Substitutions in a minibinder against a cyanobacterial DUF2288 protein

A lone tryptophan, set in a helix between a histidine-bearing nonpolar patch and an acidic stretch, marks this site on the DUF2288 domain-containing protein from Cyanophyceae.

Target sequence: MSNVRADLAEMVDVALWEWLSPHAARARVILVGANLDLVDVGVALTEDNTQLVQSWIEDGWLRHPTAEELTAWNANKEKEFTSLVVPPFVLVKIDPSSV

Starting minibinder, 94 residues: SVQDILDLIEDTFDELRDQLDQGNISQATYDEHTNRLRKIRDYVRKNPDGDLWAYFADIQSLARSLAPGAPADFVKNLRMKITKKYIEVLLPLQ

Here is the predicted structure of the unmutated complex.
Amino acid sequence: MSNVRADLAEMVDVALWEWLSPHAARARVILVGANLDLVDVGVALTEDNTQLVQSWIEDGWLRHPTAEELTAWNANKEKEFTSLVVPPFVLVKIDPSSV
Amino acid sequence: SVQDILDLIEDTFDELRDQLDQGNISQATYDEHTNRLRKIRDYVRKNPDGDLWAYFADIQSLARSLAPGAPADFVKNLRMKITKKYIEVLLPLQ
């Protein structure tokens, strides 16, 4: 069994927009769609699975925040996201009940 | 830096002591988690060039293991403090 998945799962946790917003300004915040597991994306990035990551981007399951989202979240910096840091990126889910 | 890890560990010792003094965790929970935390601290001190991501993961795992024996809000706030610190350390603003 891969230790990579287990290691990444330990690091999934809640982050506030206040902590994330500087990284969004640098295009380092990636929103992960509701149907996609944060840890699956983390594994793909760690393993440099560029074909899988590209397919998720093309399907709209990985994207940057929109200008409208940034405006709304900058007005409510206490908004919580489920997050997983995979340097230089941070992966987030808007729905905190999702992994 | 490794100093950010050591500072976080010392803060965590202090918070666990406060919870024990307030009666919010048992002596057994306190002893178990401070023993683990001491082992992490000793390892970090011996390995200052080690993988910071892995050190944060060990501390977060310790924080999660508190959940059965500690107030839910305390565990959540501790995990958030750890997460805030590792975002600051691992994703520096260049």
């Amino acid at each position: 069994m891969s230790n990579v998945r287990a290691d990444l799962a330990e690091m999934v946790d809640v982050a506030l927009w206040e902590w994330l917003s500087p990284h969004a300004a640098r295009a380092r915040v990636i929103l992960v769609g509701a149907n996609l597991d944060l840890v699956d994306v983390g594994v793909a990035l760690t393993e440099d699975n560029t074909q899988l990551v590209q397919s998720w981007i093309e399907d709209g399951w990985l994207r940057h925040p929109t200008a409208e989202e940034l405006t709304a979240w900058n007005a409510n910096k206490e908004k919580e996201f489920t997050s997983l840091v995979v340097p230089p990126f941070v992966l987030v889910k808007i729905d905190p009940s999702s992994v | 830096s490794v100093q950010d890890i050591l500072d976080l560990i010392e803060d965590t010792f202090d918070e666990l002591r406060d919870q024990l003094d307030q009666g919010n965790i048992s002596q057994a929970t306190y002893d178990e988690h401070t023993n683990r935390l001491r082992k992490i601290r000793d390892y970090v001190r011996k390995n200052p060039d080690g993988d910071l991501w892995a050190y944060f993961a060990d501390i977060q795992s310790l924080a999660r293991s508190l959940a059965p024996g500690a107030p839910a809000d305390f565990v959540k706030n501790l995990r958030m403090k750890i997460t805030k610190k590792y975002i600051e350390v691992l994703l520096p603003l260049q």

All structures and binding effects described here are inferred by computation, not observed in experiments.

In the starting design, binder helix 3 covers target M11 and offers polar groups to target E10, V12 and D13. Helix 4 lies along the tryptophan, W19, and the binder's tail reaches target H23 and the patch from V85 to V90. Each variant is compared with the reference, the best design so far, which is initially this one.

The variant R64E/P92V underperforms the reference in silico by a wide margin. Binder R64, on helix 3, hydrogen bonds to the backbone of target E10 and V12 and forms a salt bridge with D13, while P92 in the tail only grazes target R28. The variant cannot be placed reliably. Glutamate probably repels this acidic stretch, although its effect is not isolated.

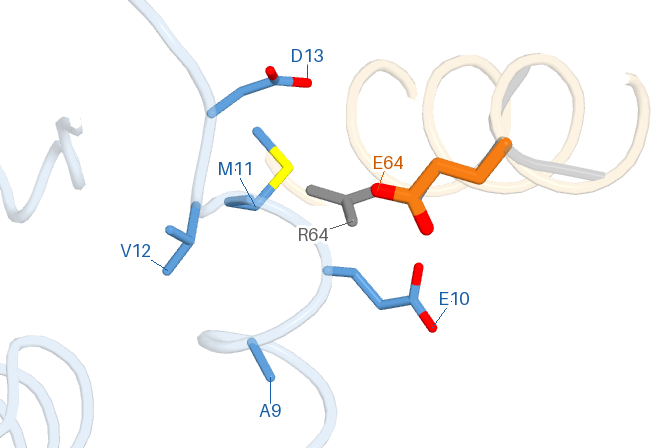
R64E is overlaid on the reference pose near target E10, V12 and D13, with the old side chain gray, the new one orange and target residues blue. Each close-up shows one of several predicted models, with close polar atoms joined by dashes; the text goes by what most predictions agree on, which may be fewer bonds.

F56R/L91E also underperforms heavily in silico. Binder F56 on helix 3 rests against target M11, and L91 in the tail nestles among target H23, V85 and P87 through V90. No dependable complex emerges. Both substitutions bring charge to largely nonpolar surfaces, where shedding water would be costly, so either could be responsible.

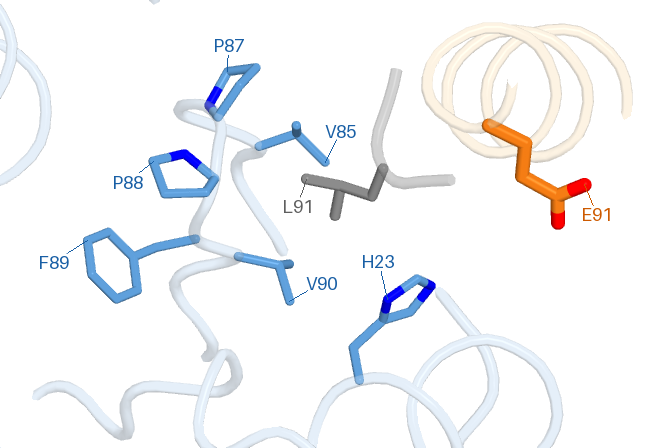
L91E is overlaid on the reference pose among target H23, V85 and P87 through V90.

With A57F/K84L, the design falls far behind in silico. Binder A57 on helix 3 touches target M11, and K84 on helix 4 lies against target W19. The new binding mode is uncertain. Phenylalanine may crowd the space alanine occupies, or branched leucine may follow the indole ring less well than a flexible lysine.

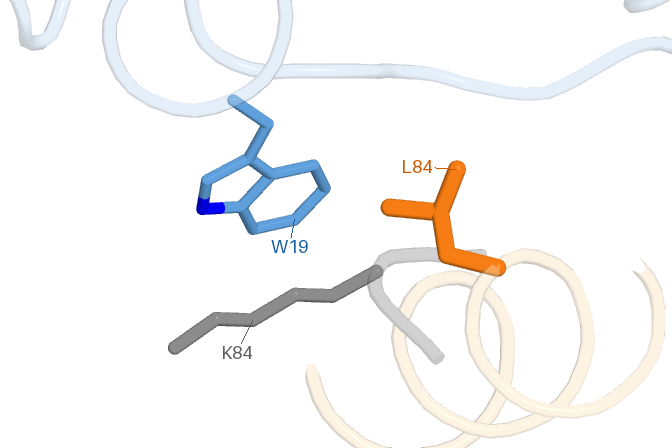
K84L is overlaid on the reference pose beside target W19.

Pairing K84L with L93F gives a variant that greatly underperforms in silico. Binder L93, in the tail, contacts target P22 and H23 in the reference, but the variant finds no trustworthy position. Suspicion falls on the recurring K84L, though each of its partners could be harmful too.

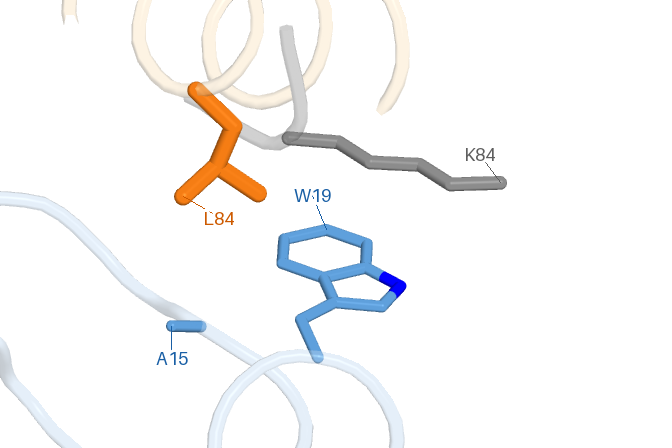
K84L is superimposed on the reference pose near target A15 and W19.

K84T/L91F underperforms sharply in silico, and its placement is unresolved. Threonine may be too short to reproduce the lysine's contact with target W19, while a rigid ring may not fit where binder L91 meets target H23 and P87. Their effects cannot be separated.

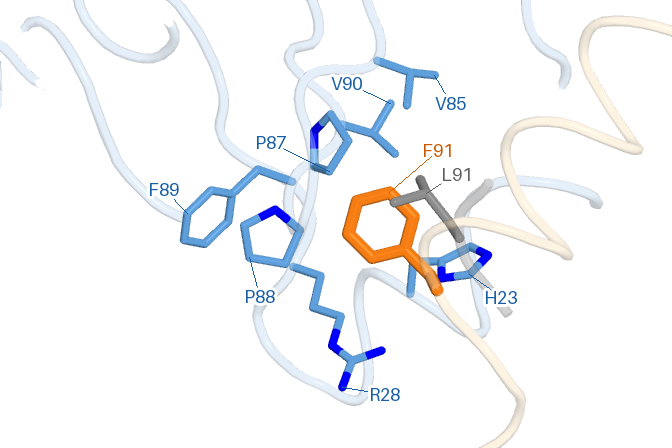
L91F is shown with target H23, R28, V85 and P87 through V90.

The triple substitution K76A/R79M/L93V leaves a large deficit in silico. On helix 4, binder K76 only brushes target E80, whereas R79 forms a salt bridge with target D13. The variant removes both charges and shortens the tail residue that meets target P22 and H23. Loss of the bridge is a plausible cause, but there is no reliable structure to check.

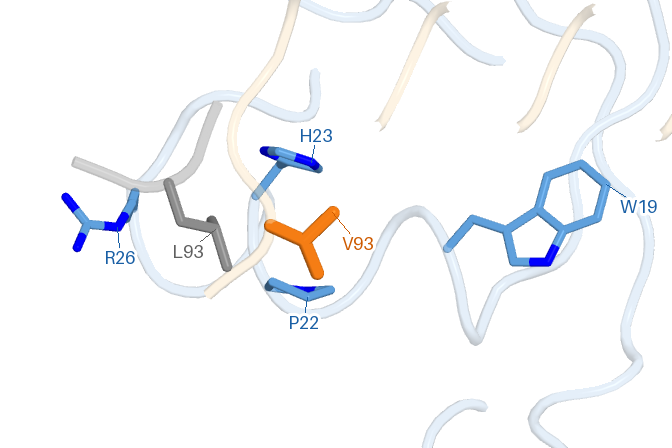
L93V is overlaid on the reference pose near target W19, P22, H23 and R26.

I87F/L93F underperforms in silico, though less severely. On helix 4, binder I87 touches target W19, and the phenylalanine replacing it also reaches A15, L20, V85 and V90. In the tail, however, F93 has no lasting contact and L91 loses target F89, even as binder P92 gains target R28 and P88. The added contacts apparently fail to compensate for a disturbed tail.

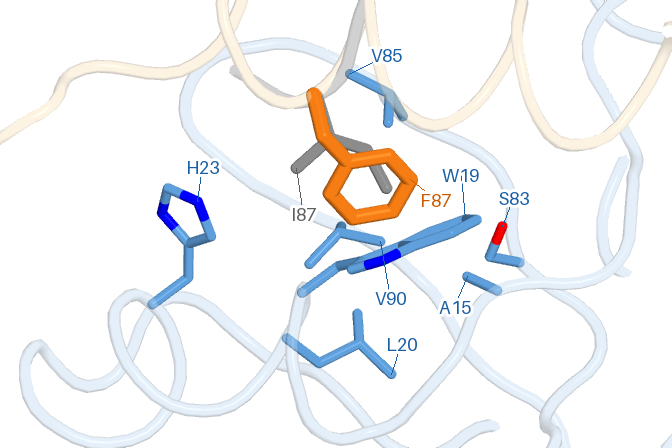
I87F is shown among target A15, W19, L20, V85 and V90.

R79M/M80S underperforms by a long way in silico. These helix 4 neighbours do different jobs: R79 pairs with target D13, and M80 covers target L16 and W19. Methionine cannot form the salt bridge and serine offers little nonpolar surface, which may explain why no convincing complex is predicted.

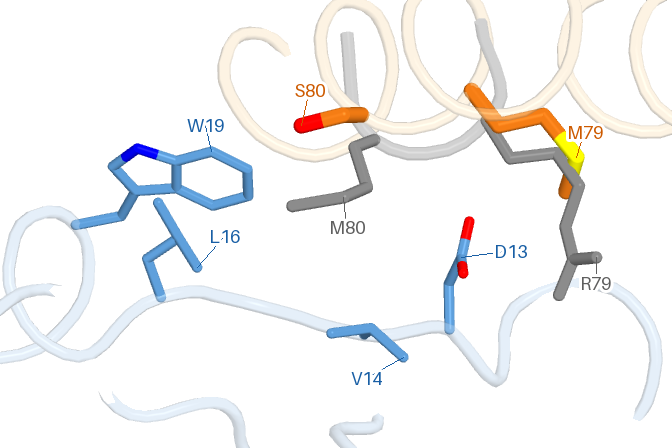
R79M and M80S are shown with target D13, V14, L16 and W19.

R64K/Q94N outperforms the reference in silico. Binder K64 keeps the hydrogen bonds to the backbone of target E10 and V12 but gives up the salt bridge to D13, so that bridge appears dispensable. At the binder's end, N94 loses the glutamine's faint contact with target R26 and R28. Elsewhere, binder S61 gains a hydrogen bond to target E10, and L93 settles against target R26. Either substitution may drive the gain, and both pass into the new reference.

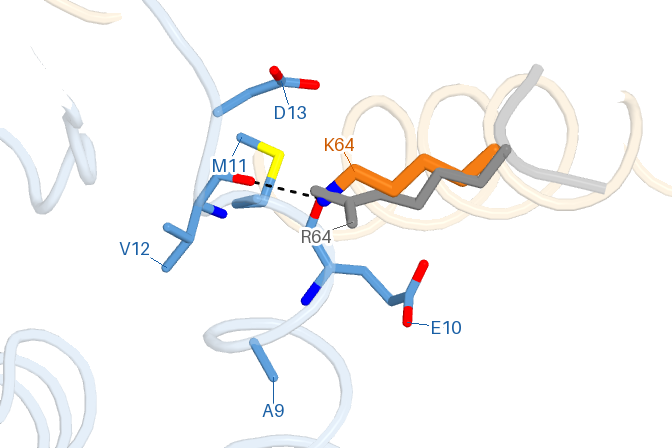
R64K is shown beside the target stretch from A9 to D13.

Against this reference, P92L/L93Q underperforms in silico. Binder position 92 is peripheral with either side chain. L93, however, contacts target P22, H23 and R26 and hydrogen bonds to R26 through its backbone, while Q93 holds on to none of them. A polar side chain probably suits this spot poorly, and removing proline may also loosen the tail.

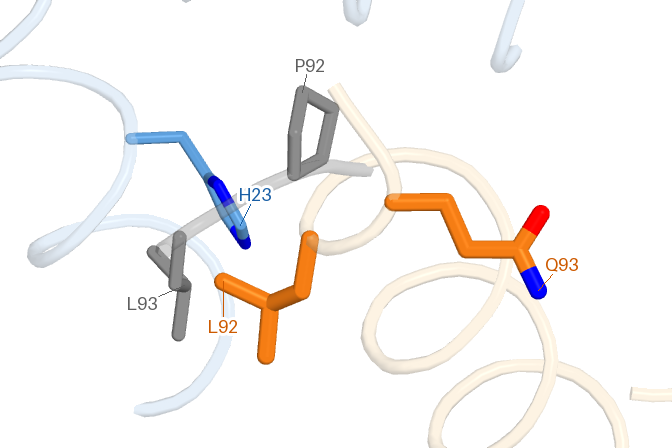
P92L and L93Q appear near target H23, with the old binder overlaid on the new pose.

R79L/M80S strongly underperforms in silico and yields no credible binding mode. Like methionine, leucine at binder position 79 cannot pair with the charge of target D13. Serine again replaces the methionine over target L16 and W19, so the two losses remain entangled.

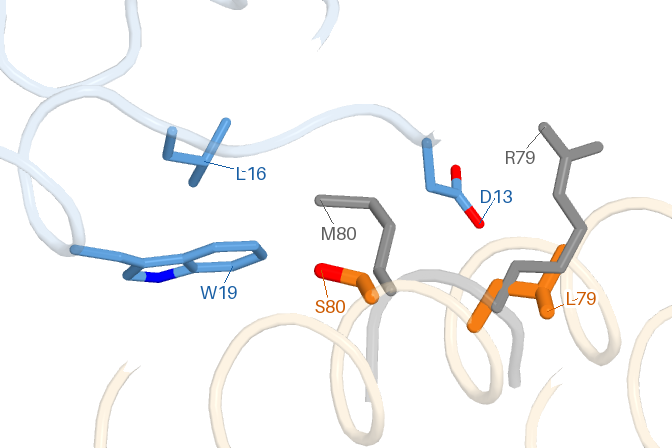
R79L and M80S are shown with target D13, L16 and W19.

For S61K/K64I, the result is severe underperformance in silico. Binder K61, on helix 3, trades the serine's hydrogen bond for a salt bridge with target E10, but I64 cannot bond to the backbone of target E10 and V12. Binder F56, L90 and L93 also lose contact with target M11, V85 and R26, respectively. Taken with R64E, this suggests that position 64 needs a positively charged hydrogen bond donor.

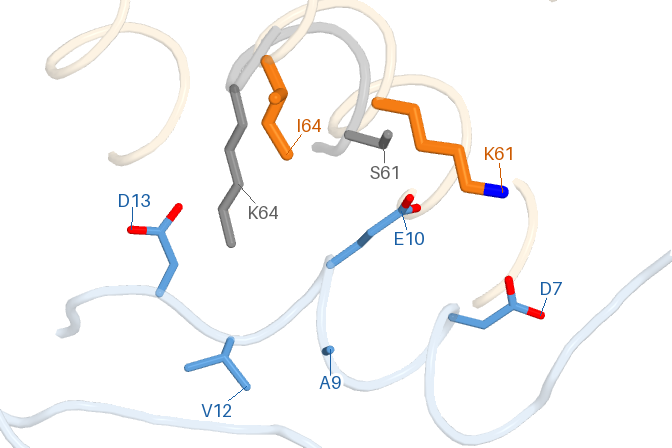
S61K and K64I are shown with target D7, E10, V12 and D13.

K64I/L90W/L93Y likewise underperforms badly in silico. Besides removing that donor, it puts large rings where binder L90 on helix 4 meets target V85 and where L93 meets target P22, H23 and R26. Crowding may add to the damage, but the predicted complex is too uncertain to tell.

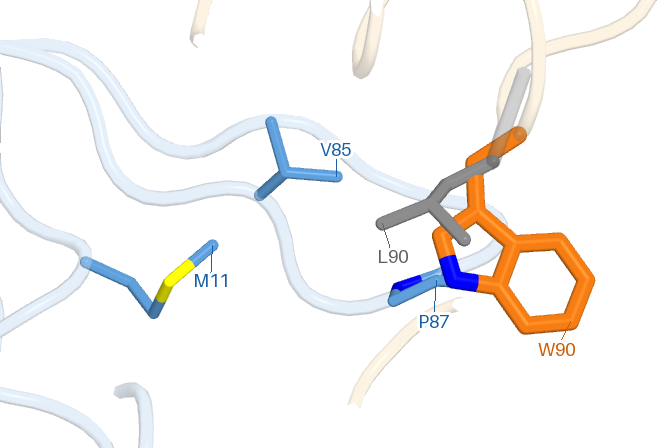
L90W is shown with target M11, V85 and P87.

Q60K/Y86V outperforms in silico. On helix 3, K60 replaces the glutamine's hydrogen bond to target D13 with a salt bridge. On helix 4, V86 retains contact with target M11 and V85 while losing the tyrosine's hydrogen bond to the M11 backbone, and binder L90 shifts from target V85 to P87. The charge pair could help, or the smaller side chain could let the helix sit more comfortably. Both substitutions enter the reference.

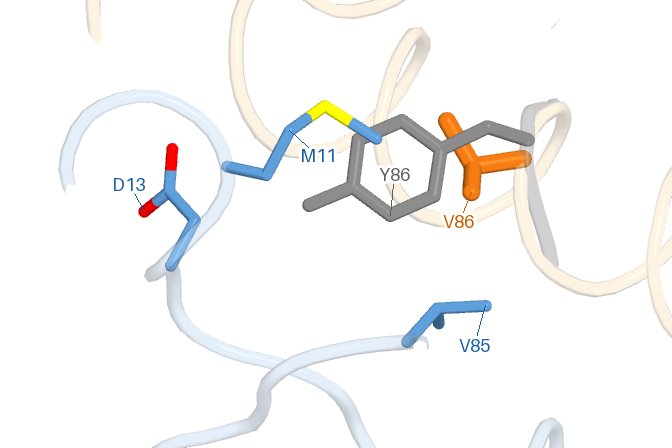
Y86V is shown with target M11, D13 and V85.

W53Y/K60Q/V86A outperforms that reference in silico. Binder Y53, on helix 3, preserves the tryptophan's contacts with target D7, L8, M11 and P87 and its hydrogen bond to the V85 backbone, and now leans against V85 too. Q60 returns to hydrogen bonding with target D13, and A86 just skims M11. Binder K76 gains a salt bridge with target E80, L90 moves back to target V85 and L91 picks up P87, while binder T83 loses target A15.

A charge at binder position 60 and a large residue at 86 thus both seem unnecessary. Smaller side chains at 53 and 86 may let their neighbours settle, though no single substitution can claim the gain. This variant becomes the reference.

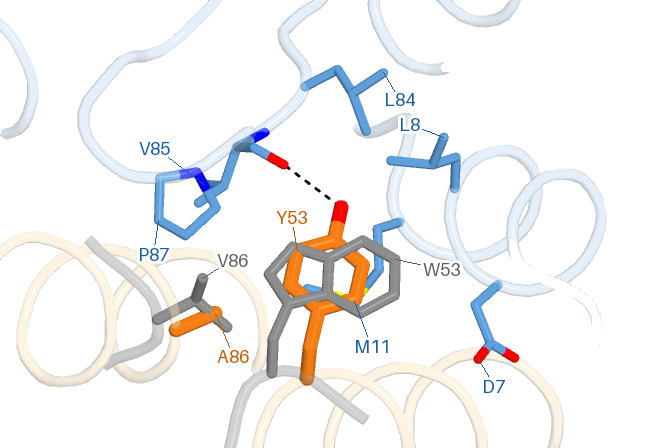
W53Y and V86A are shown with target D7, L8, M11, V85 and P87.

Y53F/A57N/L90V underperforms by a large margin in silico. Lacking the hydroxyl, binder F53 loses the hydrogen bond to the target V85 backbone, along with its contacts to D7 and L8. Binder N57 adds a hydrogen bond to the target D7 backbone, and the valine at binder position 90 meets target P87 instead of V85. Binder F56 and K76 also part from target M11 and E80. Since tryptophan and tyrosine can both donate the lost bond, its absence is an attractive explanation, but it is not tested alone.

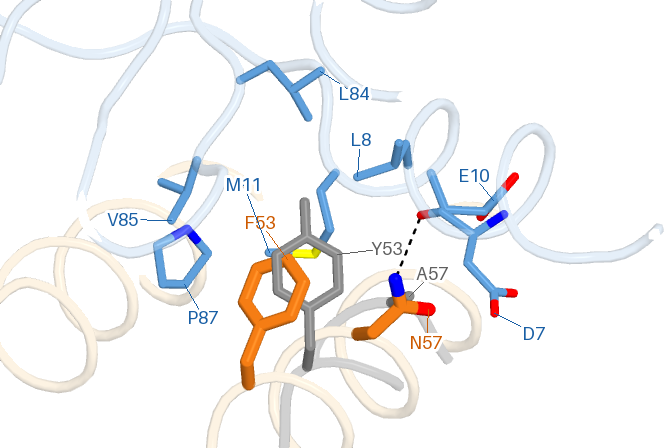
Y53F and A57N are shown with target D7, L8, M11, V85 and P87.

K76L/L90R/L91M underperforms drastically in silico and has no well-defined placement. It removes the binder's charge partner for target E80, brings arginine to the nonpolar target V85, and replaces the leucine seated between target H23 and the P87 loop. Any of these could contribute.

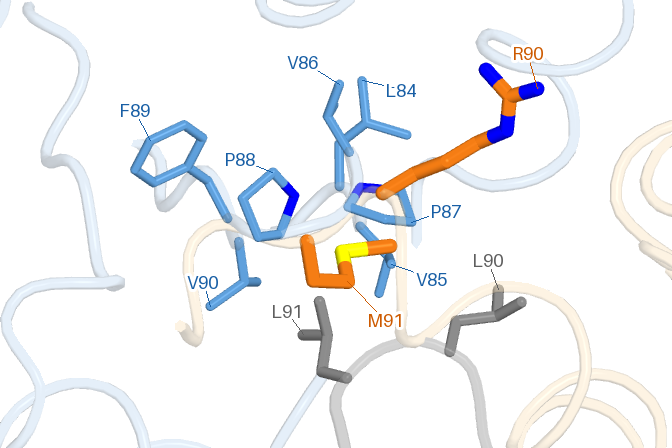
L90R and L91M are overlaid on the reference pose beside target L84 through V90.

A57W/Q60N/K76H underperforms the reference in silico. Binder W57 keeps the alanine's contacts with target D7 and M11, adds E10 and hydrogen bonds to the D7 backbone, so bulk can be accommodated here and crowding is a doubtful explanation for the earlier A57F variant. The shorter N60 bonds to the target E10 backbone instead of D13, and H76 lets go of target E80. Binder Y53 and F56 lose target D7 and M11, respectively. These losses seem to outweigh the additions.

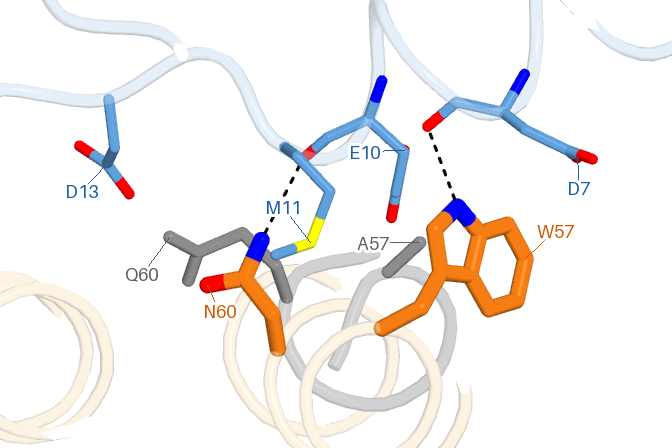
A57W and Q60N are shown with target D7, E10, M11 and D13.

The best design overall is the one produced by W53Y/K60Q/V86A. It differs from the start by W53Y/R64K/Y86A/Q94N, far outperforms it in silico, and has a confidently predicted interface.

Final sequence: SVQDILDLIEDTFDELRDQLDQGNISQATYDEHTNRLRKIRDYVRKNPDGDLYAYFADIQSLAKSLAPGAPADFVKNLRMKITKKAIEVLLPLN

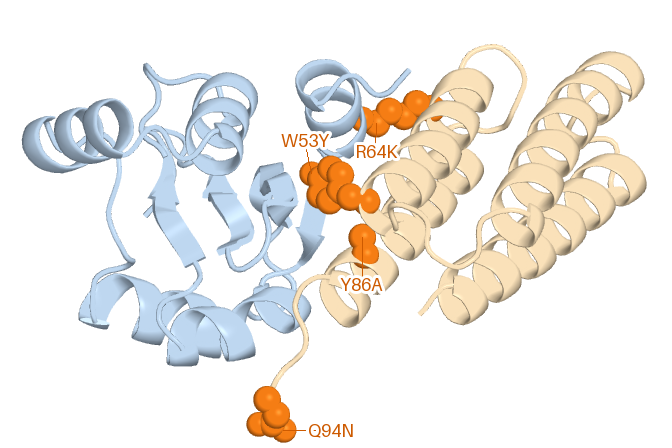
The final complex shows the target in pale blue and the binder in pale orange, with orange spheres for side chains that differ from the start.

The predictions favor a binder that surrounds target M11 with nonpolar surface and answers the adjacent acidic stretch with hydrogen bond donors. On helix 3, that means an aromatic donor such as Y53 reaching the target V85 backbone, F56 and A57 over M11, glutamine or lysine at 60 for target D13, and K64 for the backbone of target E10 and V12. On helix 4, they favor R79 and K76 opposite target D13 and E80, with M80, T83, K84 and I87 along target W19 and a small residue at 86. Leucines at binder positions 90, 91 and 93 cover the patch from target V85 across to H23. Binder D58 remains close to the like charge of target D7, and no variant alters it.

The predictions disfavor an acidic or nonpolar residue at binder position 64, loss of the charge at 79, charged residues at 56, 90 or 91, and replacement of K84 or the tail leucines. Because substitutions always come in groups, these preferences are inferences from combinations. Extra bulk at 57 or 87 adds contacts in variants that still fall behind, so the predictions favor preserving the fit of both helices and the tail together over enlarging any one contact.